The surface this binder covers is mostly helical, edged by strands and loops, and draws on both ends of the target's chain. The target is a GIY-YIG domain-containing protein from Leptospira wolffii, and the binder is a helical miniprotein of 66 residues.

Here is the target: MASNYNGEEIPAFSEIIDSAKTNINKVKIGEYGFFQFYKENGKEYSLYLSNLNPSVKLDHESKKDFKGLYILSDEGVVQYVGISKNVLLRIKQHFVSNSHYSASLVYLMALKEHEDSERAKGKNEKYKYKDLRKDLPNFDDFRKIQQEVMRDRWRISFIPEEKSFHLHVLETYAACELKAKWNSFQTH

And here is the starting binder: MERFISDENFKKLLNILKEAVERGFSKDFVLYLLRKLAGHFIDSDEDIDEVIKFFEKLYDKLRKNR

The predicted pose of the binder on its target:
Amino acid sequence: MASNYNGEEIPAFSEIIDSAKTNINKVKIGEYGFFQFYKENGKEYSLYLSNLNPSVKLDHESKKDFKGLYILSDEGVVQYVGISKNVLLRIKQHFVSNSHYSASLVYLMALKEHEDSERAKGKNEKYKYKDLRKDLPNFDDFRKIQQEVMRDRWRISFIPEEKSFHLHVLETYAACELKAKWNSFQTH
Amino acid sequence: MERFISDENFKKLLNILKEAVERGFSKDFVLYLLRKLAGHFIDSDEDIDEVIKFFEKLYDKLRKNR
Repeated sequence: MASNYNGEEIPAFSEIIDSAKTNINKVKIGEYGFFQFYKENGKEYSLYLSNLNPSVKLDHESKKDFKGLYILSDEGVVQYVGISKNVLLRIKQHFVSNSHYSASLVYLMALKEHEDSERAKGKNEKYKYKDLRKDLPNFDDFRKIQQEVMRDRWRISFIPEEKSFHLHVLETYAACELKAKWNSFQTH
Repeated sequence: MERFISDENFKKLLNILKEAVERGFSKDFVLYLLRKLAGHFIDSDEDIDEVIKFFEKLYDKLRKNR
């Protein structure tokens, strides 16, 4: 009787992939700007939910966030797809946090910039995310500039989804179907 | 495989693999998805890696026979 499963049943693949296709076909890419939800208040960004589509059900207990997928785009070109139990918090981390751990997308972008610069100097070294974490020398400067660009220009879309298996399929499908620039699916 | 996950849940993951191959999804898509799903049942990244290596071999076999 003991289950290794956290109370969520694994559905048939046809069911979850069809759900993912439907959600991706309906999503409005670039629906929201960062400043529609996050207002600068002194040294912090405060969350305002008044612009959120009324159909988005907030987390039952917190009433402040939701589980789902988020899509980040720049002038209609999808840059990144991610999932979180707390989508609004996760987006804030990408756009505002100074930690490479929390602002992981900006770190990936900084890493790519560093690798390209080294290749232009005739070096052919590749760095893994984990291997260069503390040694990426211009991260703070790159991050500040890139995050300002993201807050000013990038757009945000959401797809609420409470079911974990549906959400994993949705993330994978969305990243592939929307050709998200910064998503990687390397398995080795 | 039974050492990492119940027979019932393993069969469900196997069915997902078979159906995804039948529908023409790529190896990268399928293995990434199966890694995420296996993480619901398996706590160790090392054990997950073992299960994914099994699924990769099975994917390749199913793709050849398709």

Every structure we discuss is modeled, so read each effect on binding as a prediction rather than a measurement. Each mutant is compared with the parent, the best design up to that point.

Suppose I16T/E19D enters the binder's first helix. What happens to binding? It is predicted to improve, and this mutant becomes the parent. Both positions still touch target F13, although position 19 loses its contact and backbone hydrogen bond with target S14. Elsewhere the binder gains contacts with target M1, N4 and Y5 and loses a salt bridge to target D18. We cannot credit either substitution alone.

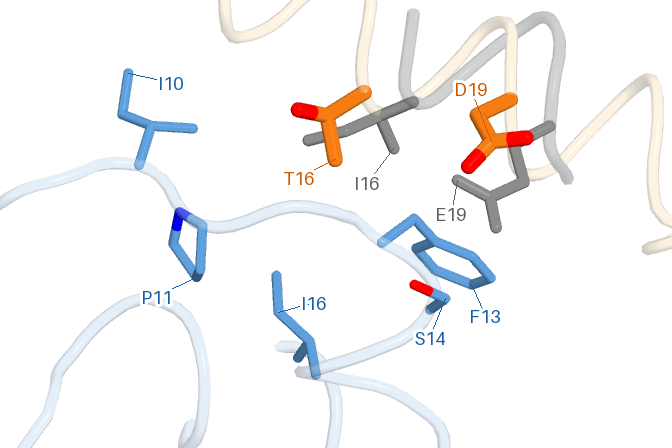
I16T/E19D, with old side chains in gray, new ones in orange and target residues, including F13 and S14, in blue. Only one of the repeated predictions is pictured each time, with dashes for its possible hydrogen bonds; a bond that most other predictions lack is treated as absent in the text.

Would you keep D19Q/H40D or drop it? Either way, predicted binding hardly shifts, so the parent stays. Binder Q19 adds a hydrogen bond to the backbone of target F13. In the second helix, D40 rests against target Y5 without the histidine's hydrogen bonds to target Y5 and H168. A gain and a loss may be canceling.

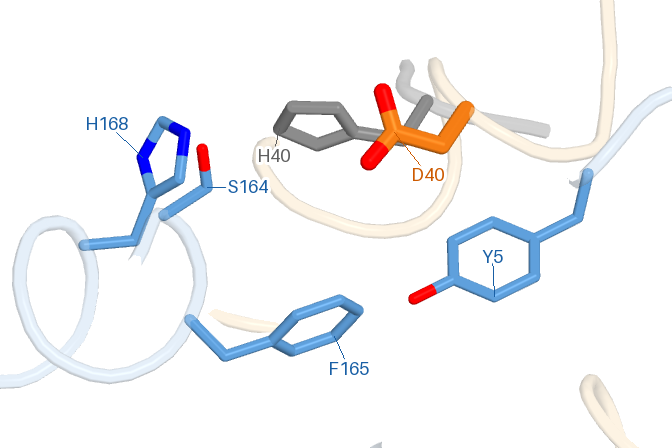
H40D beside target Y5, F165 and H168.

Is the binder improved by R23M? In the model it appears so, and we carry it forward. This first-helix arginine lies against target F13 and S14; methionine touches only F13, which binder D19 now leaves. An uncharged, greasy side chain plausibly suits that aromatic ring better.

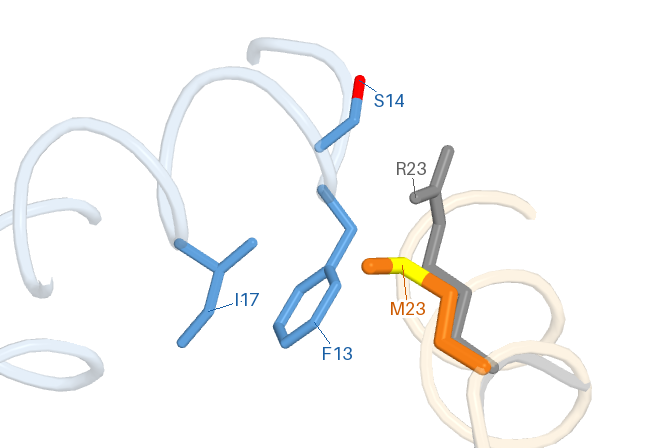
R23M beside target F13, S14 and I17.

Is F41M an improvement or a regression? A large predicted regression. Either side chain reaches target Y5 from the second helix. Binder N9 loses Y5, while binder K36 gains a salt bridge to target E171. These contacts hardly explain so large a drop, though the rigid ring may supply packing that methionine cannot.

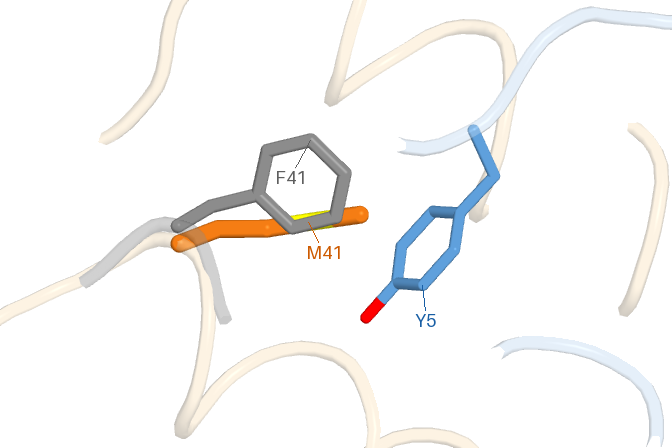
F41M near target Y5, with the old binder laid onto the new pose.

What happens if we introduce K12L into the first helix? Binding is expected to improve, giving us a new parent. Lysine touches target I10, whereas leucine settles against target Y5 and F165, aromatic partners that probably welcome a hydrocarbon. The whole binder shifts, bringing its M23 to target I17 and its D28 to target F185.

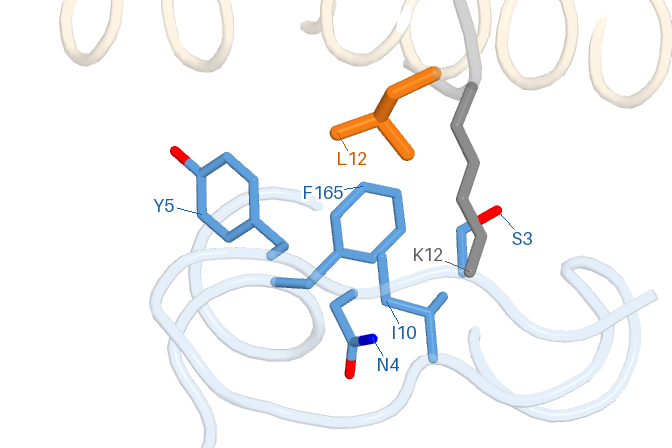
K12L near target Y5, I10 and F165, with the old binder laid onto the new pose.

Should we keep L33A or drop it? Drop it; predicted binding suffers badly. From the second helix, leucine reaches target F13, H168, V169 and T172, linking two target helices. With alanine, the binder cannot be placed reliably, presumably because a methyl group leaves that space unfilled.

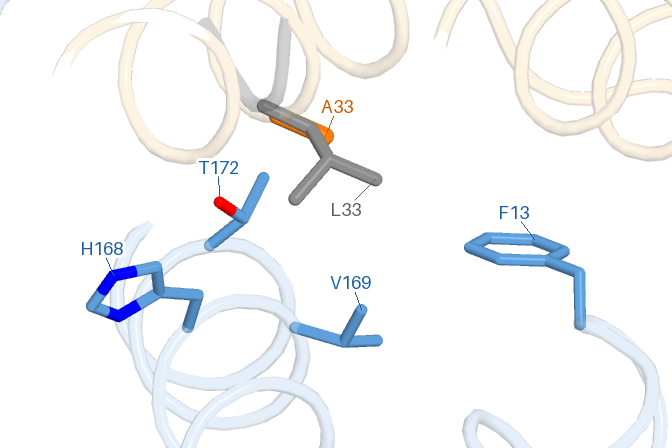
L33A among target F13, H168, V169 and T172.

Does F29S make a better binder? It appears not; computed binding is far worse. One turn from binder L33, the phenylalanine lies across target T172, Y173 and C176. The serine mutant yields no trustworthy arrangement of the complex, suggesting that this patch needs broad, nonpolar cover.

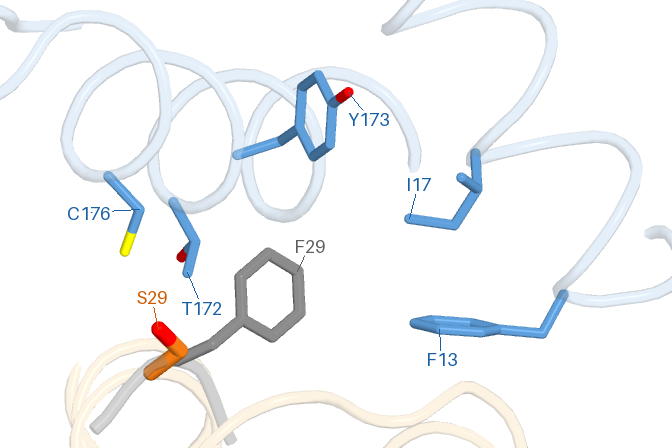
F29S beside target T172, Y173 and C176.

Is L33M a step forward or back? Neither; it is predicted to perform on par, and leucine stays. Methionine retains target F13, V169 and T172 but loses H168. Set beside alanine, it suggests that hydrophobic bulk matters here more than exact shape.

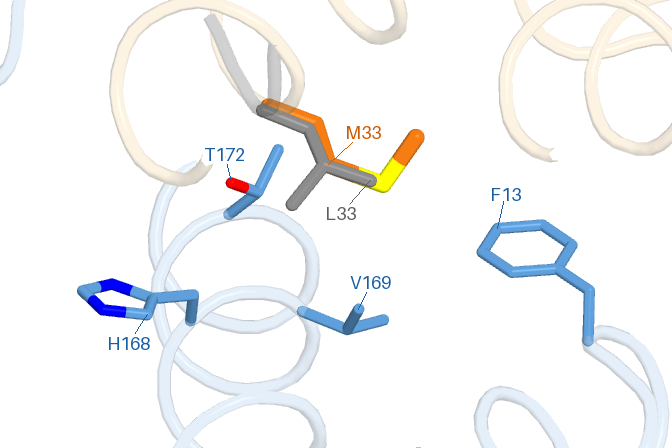
L33M among target F13, H168, V169 and T172.

Suppose H40D now comes alone. How does binding respond? It improves in the model, and D40 joins the parent. Both histidine and aspartate touch and hydrogen-bond to target Y5 and H168, so the contacts leave the gain unexplained. Its earlier, neutral appearance came with D19Q and a different parent, and either difference could matter.

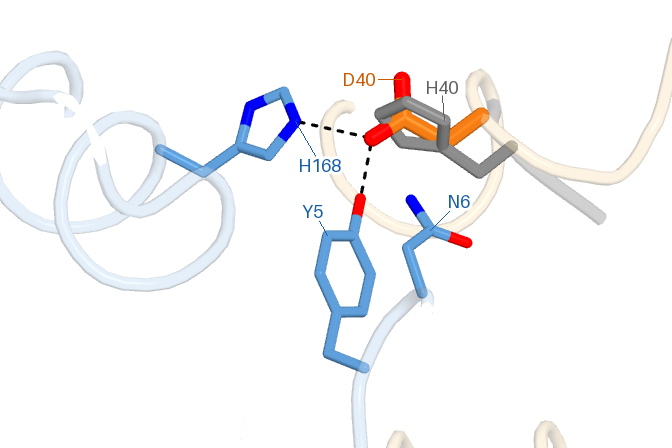
H40D beside target Y5, N6 and H168.

Would you hold on to K36R or let it go? Predicted binding is about the same either way, so lysine remains. In the second helix, arginine preserves the salt bridge to target E171 while giving up packing against E171 and H168. Perhaps the positive charge is what counts.

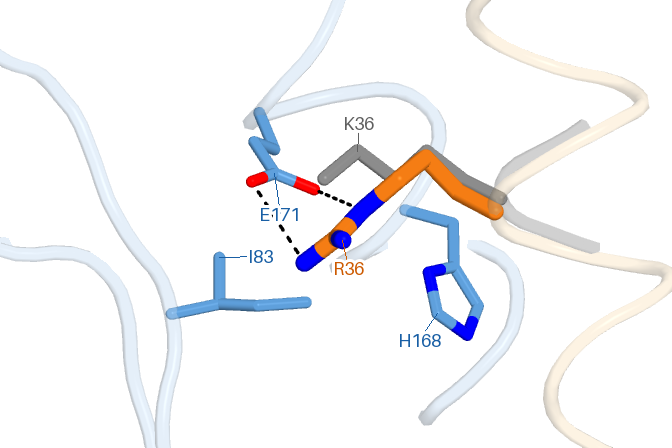
K36R near target H168 and E171.

Is the binder improved by L31F? The prediction says yes, and we adopt it. This second-helix leucine has no consistent partner, but phenylalanine reaches target H188, plausibly extending the interface ring against ring. Binder Y32 also gains packing and a hydrogen bond with target E171, while binder K36 and D40 stop packing against target H168.

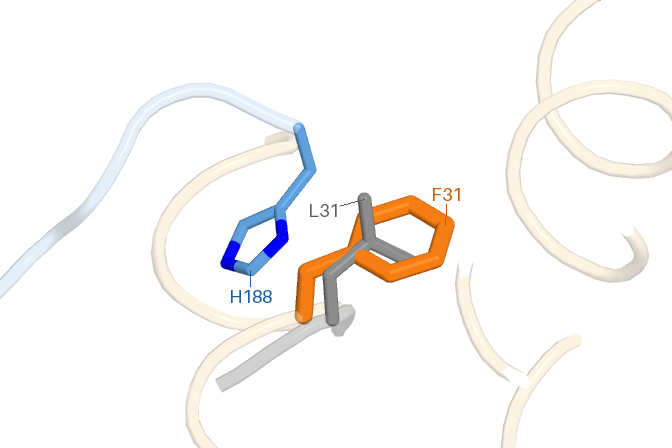
L31F beside target H188.

Is Y32T an improvement on the parent or a regression? A predicted regression, so we leave it behind. The binder's tyrosine hydrogen-bonds to target E171 and N183 and lies against E171, T172, S184 and F185. Threonine keeps only T172 and F185. It too has a hydroxyl, but apparently lacks the reach.

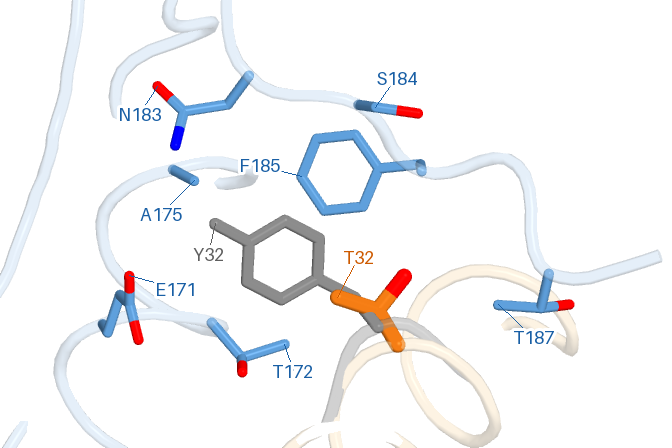
Y32T among target E171, T172, N183 and F185.

What would D45E, in the third helix, do to binding? Very little, by prediction, and the parent stands. Neither side chain holds a lasting contact with the target, and both carry the same charge.

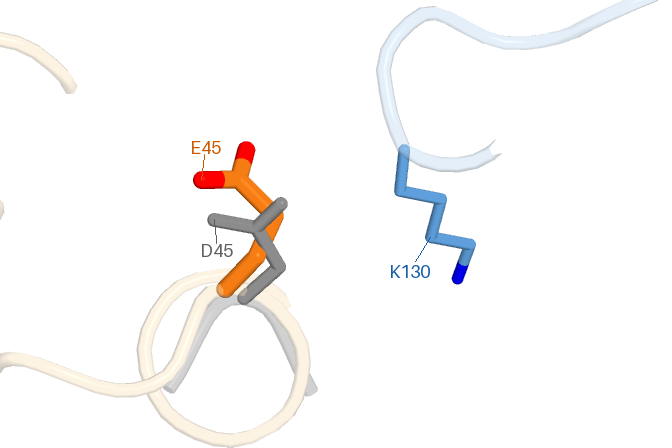
D45E shown with target K130.

Would you keep or drop N9E/Y32T? Drop it; modeled binding suffers. Binder E9, in the first helix, only grazes target N4, and threonine again forfeits the hydrogen bonds to target E171 and N183. Since Y32T alone also falls behind, it is the likely cause, with no evident rescue from N9E.

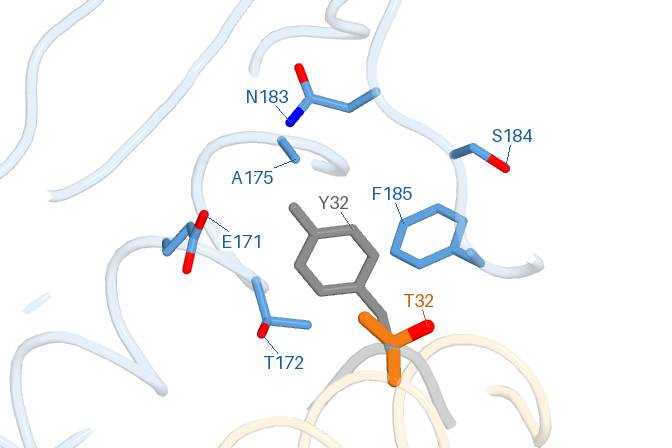
The Y32T substitution of N9E/Y32T, near target E171, N183 and F185.

Does L12I/F25V improve the binder? It appears not; predicted binding worsens sharply. Isoleucine keeps target Y5 but trades target F165 for I10. In the loop after the binder's first helix, phenylalanine covers target F13 and I17, whereas valine finds no stable partner. Either loss of hydrophobic contact could be responsible, and this mutant cannot separate them.

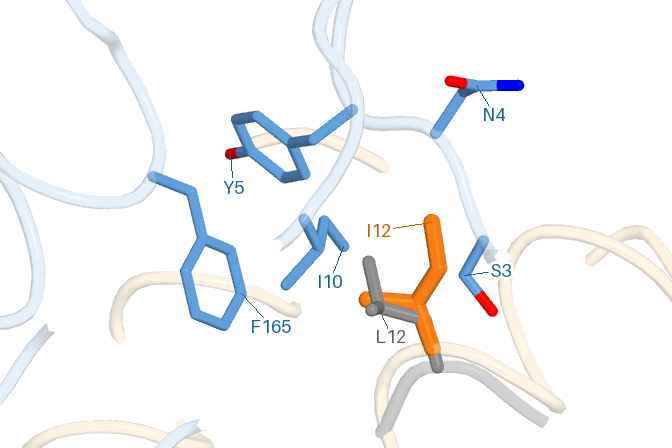
L12I near target Y5, I10 and F165.

Is I48L a gain or a loss? Neither; computed binding is on par, and the parent is retained. This third-helix position makes no persistent target contact with either side chain. A hydrogen bond appears between binder D28 and target T187 without noticeable benefit.

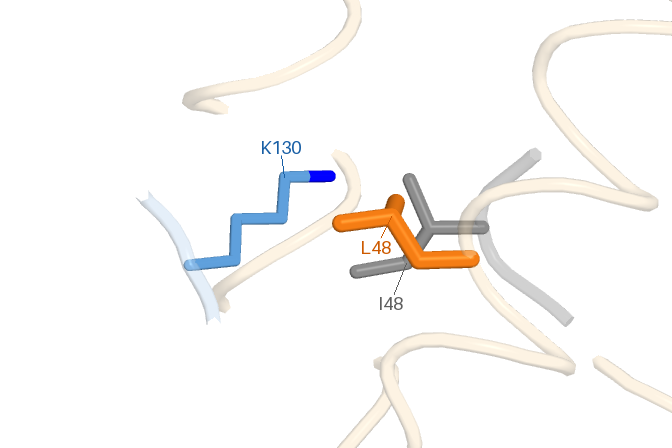
I48L shown with target K130.

The best design overall therefore carries K12L/I16T/E19D/R23M/L31F/H40D. It is predicted to bind far better than the starting binder, through a confidently modeled interface.

Its sequence is: MERFISDENFKLLLNTLKDAVEMGFSKDFVFYLLRKLAGDFIDSDEDIDEVIKFFEKLYDKLRKNR

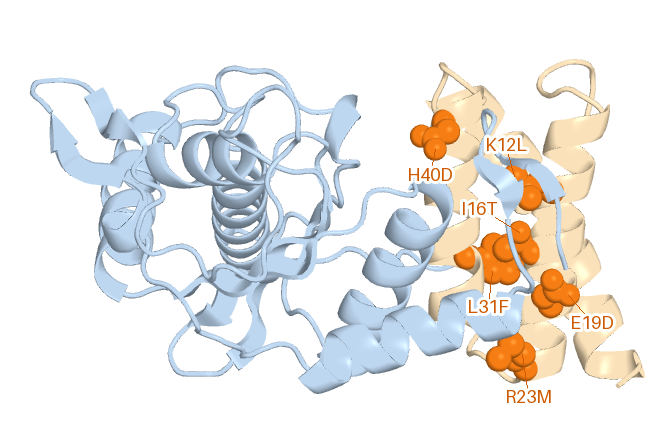
The final complex, with the target pale blue, the binder pale orange and side chains that differ from the start as orange spheres.

So what does this target want? The predictions favor a binder whose second helix lays substantial hydrophobic side chains on the target's helices: phenylalanine at 29, and leucine or methionine at 33. Around that center they favor binder L12 against target Y5 and F165, binder F41 against target Y5, binder M23 against target F13, and binder F31 reaching target H188. Binder F25, over target F13 and I17, looks worth preserving, though it is never changed alone.

Among the binder's polar contacts, the predictions favor tyrosine at 32 for target E171 and N183 and, in this setting, aspartate at 40 for target Y5 and H168. Either lysine or arginine at 36 can pair with target E171. They argue against shrinking binder positions 29, 32 or 33, against methionine at 41, and against the L12I/F25V pair, while conservative substitutions at 45 and 48 offer little either way.